# Reshaping a nanobody against a bacterial adhesin domain protein

The target was a bacterial adhesin domain-containing protein, possibly a single domain of it.

Target sequence: MNIVKITNGKLELRKPNGSLIRTIKSSGVINGDINQDGSLILVTTDKGQVELRKESGSLIRTIASTNSTNARFSGQDILVTKTNGKIEVRKESGSLIRTI

Starting nanobody, numbered sequentially: EVQLVESGGGVVQPGGSLRLSCAASGFIFRFSVMYWYRQAAGIERELIASITPSGRTYYVDSVKGRFTISRDNSENTMYLQMNSLRAEDTGLYYCAKQETNQGYGSGYSYNPKLVWGQGTLVTVSS

The two are predicted to dock like this:
């Protein structure tokens, strides 16, 4: 199973043995996640954005445009942590389900 | 090893001011979202302010206009300027950072793990 790693603000897709597959985003990355089958990647930027990307690095959509500090996959949903400490539960489409 | 060391706490009269510092080491400070929490006796820690790598800030309503969070990335230090202090501001003040999320997702999780300092005590009393 592939993993993501952050090096100096860069989000990298790597094999379990550590070998680089590709750079997903070259700068401004503060957090990253990859789903269970390795097909989708979340990128949280230093500007508060959350991007949903394919493993190829192609942008699918922006899940959150401001004030985000982290994002994680949770089953079929995305948990987005906000600057005020609250968590938005969102669909992959970006639609807000609830705030907790 | 990540370390966060708070300083600047003390005893102050109502209406007074204090400046707290959080010296950070063991991680890339300029890429981290940083937080101030406080804990009054018998109460859970509460988030009072946060600051992003780009300098965007958040404040809880009870401190807006009185407290200012800031960061100096060249000194790996975060600050909290506290003005117009009230008795209700008494408590233990912690700096914190969110652990960097990477690797692969493990499924359902409510809160990101935080790394905490040891805290600095602020007492506001007449």
């Amino acid at each position: 199973m592939n993993i993501v790693k952050i090096t100096n603000g860069k989000l990298e897709l790597r094999k379990p043995n550590g070998s680089l597959i590709r750079t997903i985003k070259s700068s401004g990355v503060i957090n990253g996640d990859i789903n269970q089958d390795g097909s989708l990647i979340l990128v949280t930027t230093d500007k508060g954005q959350v991007e949903l990307r394919k493993e190829s690095g192609s942008l699918i959509r922006t899940i959150a445009s401001t004030n985000s500090t982290n994002a994680r996959f949770s089953g079929q949903d995305i948990l987005v942590t906000k600057t005020n400490g609250k968590i938005e539960v969102r669909k992959e489409s970006g639609s807000l389900i609830r705030t907790i | 090893e990540v370390q966060l060391v708070e300083s600047g706490g003390g005893v102050v009269q109502p209406g007074g001011s204090l400046r707290l510092s959080c010296a950070a080491s063991g991680f890339i400070f300029r890429f981290s979202v940083m937080y101030w929490y406080r804990q009054a006796a018998g109460i859970e820690r509460e988030l009072i302010a946060s600051i992003t790598p780009s300098g965007r800030t958040y404040y809880v309503d009870s401190v807006k206009g009185r407290f200012t969070i800031s960061r100096d990335n060249s000194e790996n230090t975060m600050y909290l300027q506290m003005n117009s202090l009230r008795a209700e501001d008494t408590g233990l003040y912690y700096c914190a950072k969110q652990e960097t999320n990477q690797g692969y997702g493990s499924g359902y999780s409510y809160n990101p793990k935080l790394v905490w300092g040891q805290g600095t005590l602020v007492t506001v009393s007449s």

All structures and binding changes here were computed, not measured.

## CDR3 along the target's strands

The first step was N101R/Y110F. Binder Asn101 hydrogen-bonded to target Asn31 and Gly32, while binder Tyr110 rested on target Ile100. The predicted effect on binding was unfavorable. No reliable pose emerged, so either the long arginine or the missing hydroxyl could have been responsible.

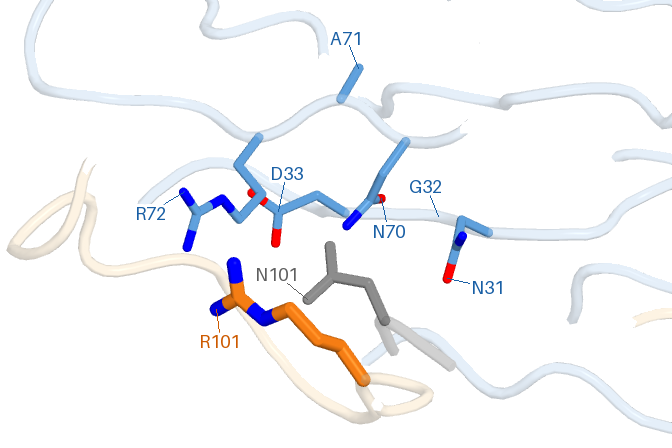
N101R, with the old side chain in gray, the new one in orange, and target residues including Asn31, Gly32 and Arg72 in blue. In every panel, a dashed line is a polar contact in that particular model; the text counts only contacts that most of the models share.

Next came R30S/Q102N/N111P. Binder Gln102 lay against target Lys5 and Ile6, Asn111 grazed target Ile87, and Arg30 had no lasting partner. The modelled complex was less stable, and its geometry uncertain. A shorter amide may have missed Gln102's hydrogen bond to the Ile6 backbone, or proline may have constrained the loop.

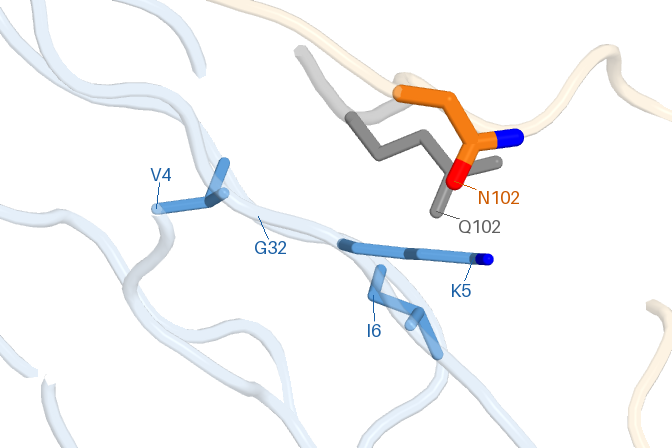
Q102N beside target Val4, Lys5 and Ile6.

T100V/N111Y changed two lightly engaged binder residues: Thr100, near target Ile6, Ile30 and Asn31, and Asn111, near target Ile87. Predicted association was favored over the start, and this became the working design. Val100 now sat against Ile6 and Tyr111 against Ile87, while binder Tyr35 gained a hydrogen bond to target Thr69. Covering the two nonpolar isoleucines probably helped, though neither replacement was tested alone.

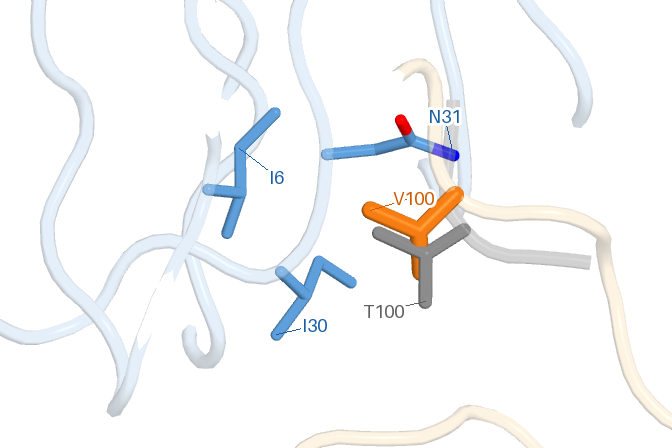
T100V beside target Ile6, Ile30 and Asn31.

## CDR2 and the target's Thr83 loop

S50H/Y58Q replaced binder Ser50, which hydrogen-bonded to the backbone of target Thr83, and Tyr58, which covered target Thr83 and Asn84. The variant was expected to bind far worse and could not be placed reliably. Histidine may have crowded the serine's site, and glutamine lacked the ring's broad surface.

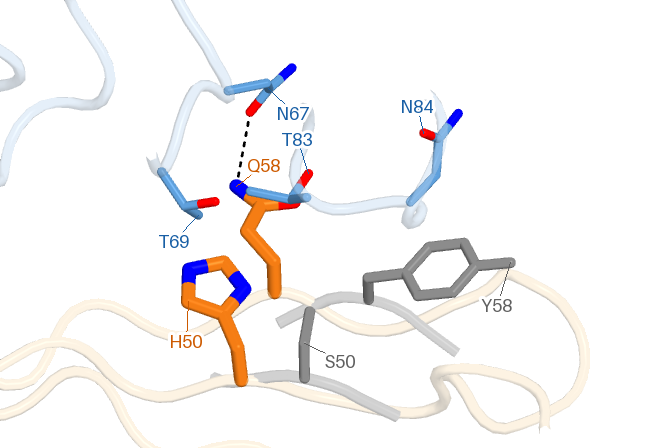
S50H/Y58Q near target Thr83 and Asn84.

## The flanks and tip of CDR3

V100T/Y111P altered the binder residues lying on target Ile6 and Ile87. The predicted effect was unfavorable. Without a dependable pose the reason remained an inference, but a more polar residue at 100 and the loss of the ring at 111 plausibly undid the nonpolar packing.

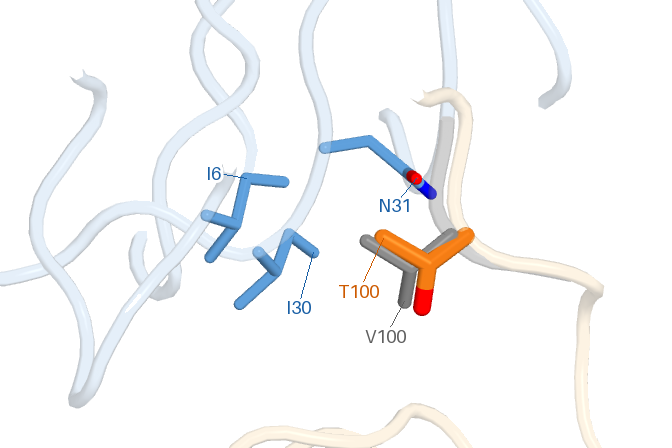
V100T near target Ile6, Ile30 and Asn31.

V100S/Y110I replaced binder Val100, on target Ile6, and Tyr110, which by then touched target Leu79 and Ile100 and hydrogen-bonded to target Arg72 and Arg98. The computed complex was less stable. Ser100 lost Ile6, and Ile110 kept only target Ile100. Both smaller side chains probably left nonpolar surface uncovered.

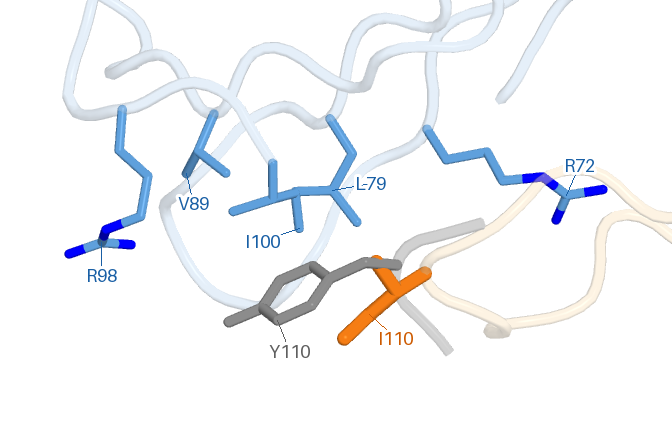
Y110I among target Arg72, Leu79, Arg98 and Ile100.

The next step was Q98T/S109E. Binder Gln98 hydrogen-bonded to target Thr69 and Asn70, and the backbone of Ser109 to target Arg72. Predicted association was strongly disfavored relative to the working design, with no trustworthy pose. Threonine may have been too short to reach glutamine's partners, and adding a negative charge near Arg72 did not rescue the pair.

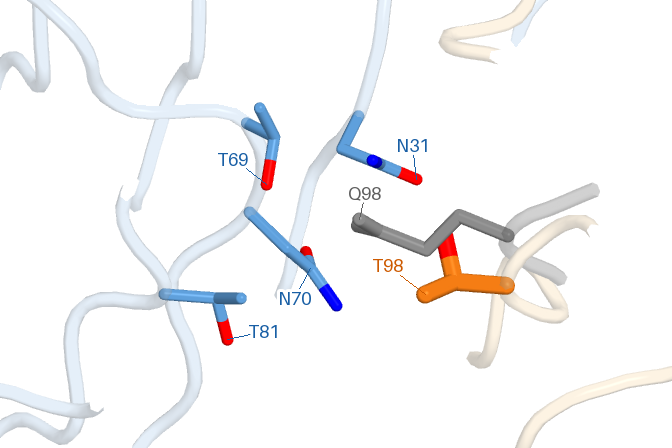
Q98T beside target Thr69 and Asn70.

In Y104N/P112Y, the outgoing binder Tyr104 only brushed target Ile3 and Ile34, while Pro112 sat on target Thr81. This nanobody was predicted to bind far worse, and its placement was unresolved. Exchanging a compact, rigid proline for a large aromatic residue may have distorted the loop, although Tyr104 could also have mattered.

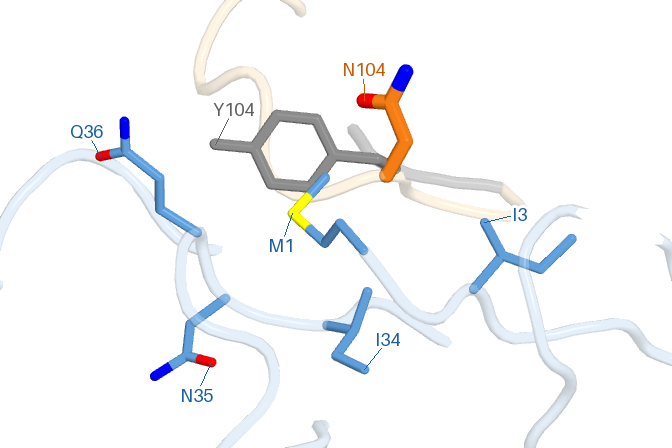
Y104N near target Ile3 and Ile34.

## Around target Ile6, with CDR1 and CDR2

R56N/V100I changed binder Arg56, hydrogen-bonded to target Asn67, and Val100, against target Ile6. The predicted effect was strongly favorable, and both replacements entered the working design. Asn56 only skimmed Asn67, and the new isoleucine stayed on Ile6. Binder Asn101 gained hydrogen bonds to target Asn31 and Asn70, while CDR3 lost others to target Val4, Ile6 and Asp33. The loop may have settled differently, but these trades did not clearly explain so large a gain.

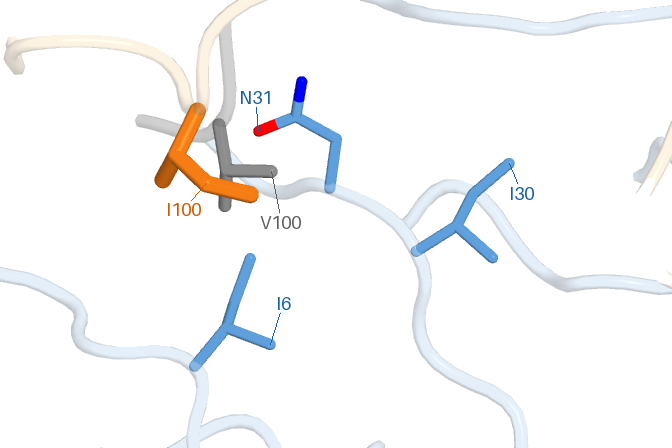
V100I beside target Ile6, Ile30 and Asn31.

F31H/Y111L replaced two binder rings: Phe31, on target Asn8 and Gly9, and Tyr111, on target Ile87. The modelled complex was much less stable. His31 kept Asn8 and hydrogen-bonded to the Gly9 backbone, but Leu111 lost both Ile87 and a backbone hydrogen bond to target Arg72. That suggested position 111 was the larger problem, without isolating it.

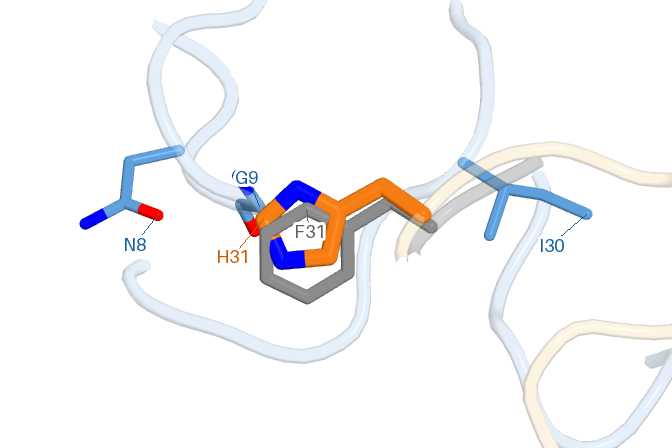
F31H near target Asn8, Gly9 and Ile30.

S50R/I100Y altered binder Ser50, bonded to the backbone of target Thr83, and binder Ile100, against target Ile6. Computed association was strongly disfavored relative to the working design. No clear pose was found; either larger side chain may have outgrown the available space.

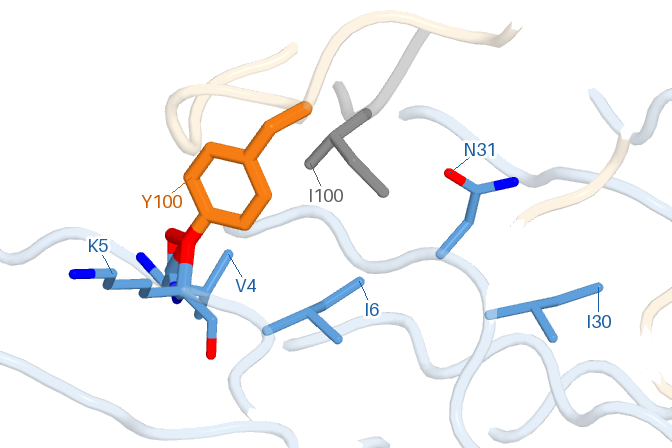
Binder replacement I100Y near target Ile6, Ile30 and Asn31.

## CDR3 around target Arg72 and Leu79

Q102E/S109Y/Y111G followed. Binder Gln102 had no steady partner at this stage, the backbones of Ser109 and Tyr111 bonded to target Arg72, and Tyr111 covered target Ile87. The variant was expected to bind far worse. Both Arg72 bonds disappeared, Tyr109 merely grazed target Leu79, and Gly111 hardly reached Ile87. A ring at 109 apparently could not substitute for one at 111.

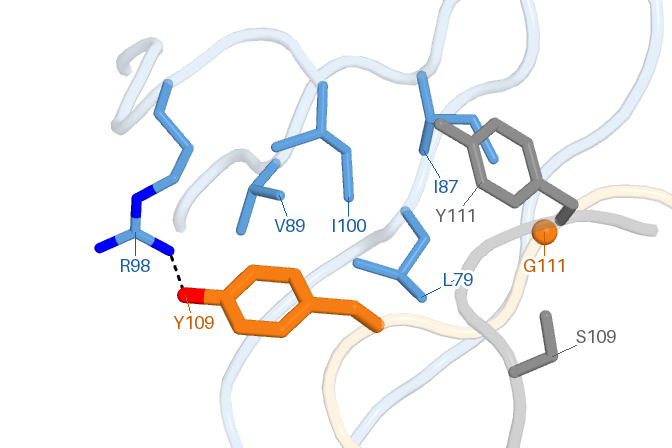
S109Y/Y111G near target Leu79 and Ile87, with the old binder laid onto the new pose.

V33W/S109E/Y110F changed binder Val33, on target Thr69, along with Ser109 and Tyr110, whose backbones held target Arg72. Tyr110 also contacted target Leu79, Arg98 and Ile100. The predicted effect was strongly unfavorable, leaving no reliable structure. Tryptophan's bulk, the added charge and the missing hydroxyl were all possible causes.

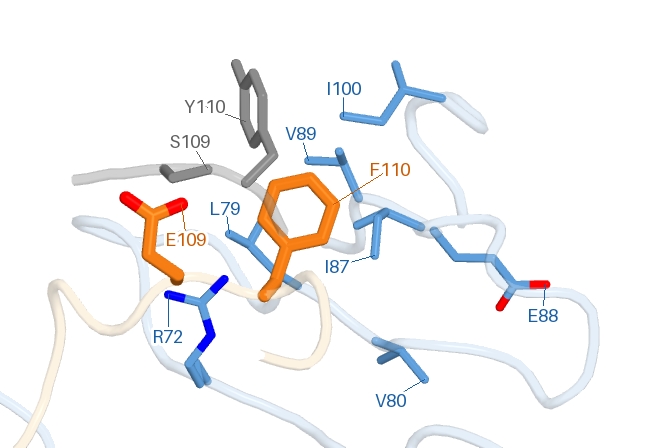
S109E/Y110F near target Arg72, Leu79 and Ile100, with the variant laid onto the earlier design's pose.

Y104T/Y110F replaced binder Tyr104, then resting on target Asn35, Gln36 and Phe73, and Tyr110, with the contacts just described. The computed complex was much less stable. Thr104 touched target Met1 and Ile34 instead, and Phe110 retained only target Ile100. The hydroxyl of Tyr110 may have positioned its ring by bonding to target Arg98, though losing the ring at 104 could have contributed.

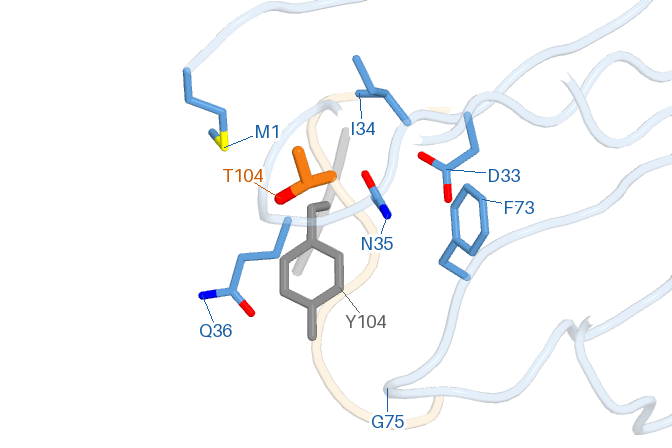
Y104T among target Met1, Ile34, Asn35, Gln36 and Phe73.

N101S/Q102E/Y110E involved binder Asn101, hydrogen-bonded to target Asn31, Gly32, Asn70 and Ala71, the unengaged Gln102, and Tyr110, on target Leu79 and Ile100. Predicted association was strongly disfavored relative to the working design. The pose shifted: Ser101 kept several partners and Glu102 reached target Lys5 and Ile6, but binder Ile100 left Ile6 and Glu110 made no lasting contact. A carboxylate was probably a poor match for the nonpolar patch under Tyr110.

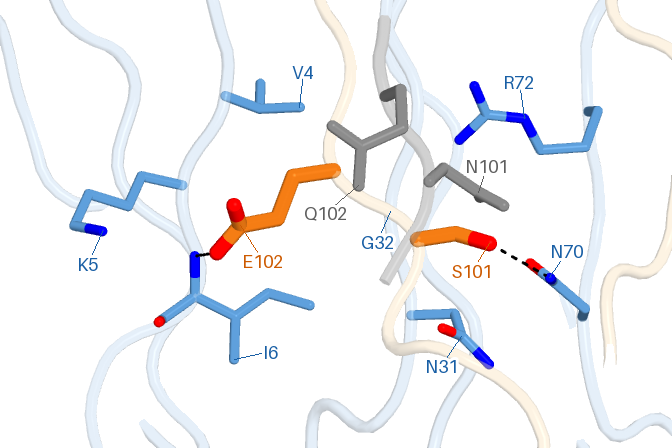
N101S/Q102E near target Lys5, Ile6, Asn31 and Asn70.

## CDR1 and the target's Asn8 loop

I28T/F31L/I100V changed binder Ile28, on target Asn8, Phe31, on target Asn8 and Gly9, and binder Ile100, on target Ile6. The nanobody was predicted to bind better, and all three replacements were kept. Thr28 hydrogen-bonded to Asn8, Leu31 stayed against it, and Val100 still met Ile6. A hydroxyl plausibly suited the polar asparagine, but its contribution could not be separated from the others.

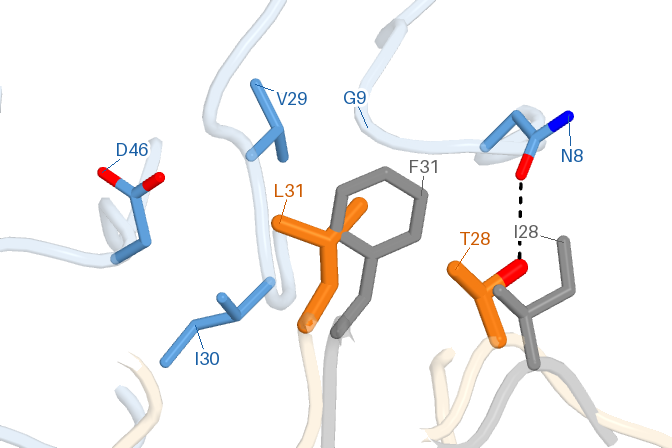
I28T/F31L beside target Asn8 and Gly9.

## The interface as a whole

That step produced the best design overall, predicted to bind far better than the start. It carried I28T/F31L/R56N/T100V/N111Y.

Final sequence: EVQLVESGGGVVQPGGSLRLSCAASGFTFRLSVMYWYRQAAGIERELIASITPSGNTYYVDSVKGRFTISRDNSENTMYLQMNSLRAEDTGLYYCAKQEVNQGYGSGYSYYPKLVWGQGTLVTVSS

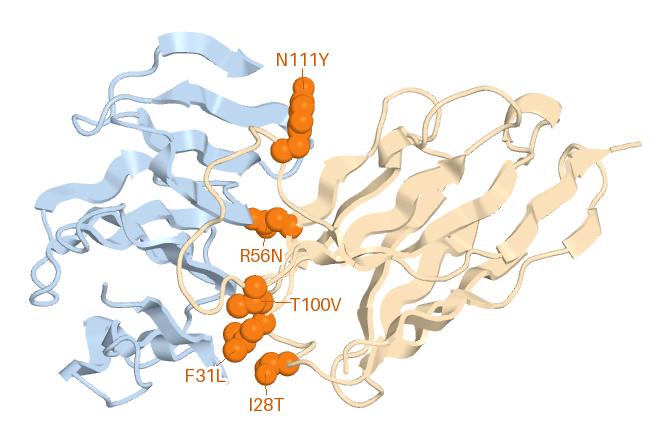
The final complex, with the target in pale blue, the binder in pale orange, and side chains that differ from the start as orange spheres.

The predictions favored a CDR3 that covered the target's nonpolar strand residues while hydrogen-bonding alongside them. That meant valine or isoleucine at binder position 100 against target Ile6, tyrosine at 110 over target Leu79 and Ile100, and tyrosine at 111 on target Ile87. The binder's Gln98 and Asn101 supplied polar contacts around target Thr69 and Gly32, and its backbone at 109 and 110 held target Arg72.

Outside CDR3, the best design placed Thr28 and Leu31 at target Asn8, and kept the small Ser50 and aromatic Tyr58 at target Thr83. Arginine at binder position 56 was dispensable.

Because replacements came in groups, the cautions for individual positions are tentative. The predictions disfavored binders with bulky residues at 33 or 50, polar or aromatic residues at 100, or replacements of Gln98, Asn101, Tyr104, Ser109 or Pro112. Above all, they favored keeping the paired tyrosines: every step that removed Tyr110 or Tyr111 lowered predicted binding.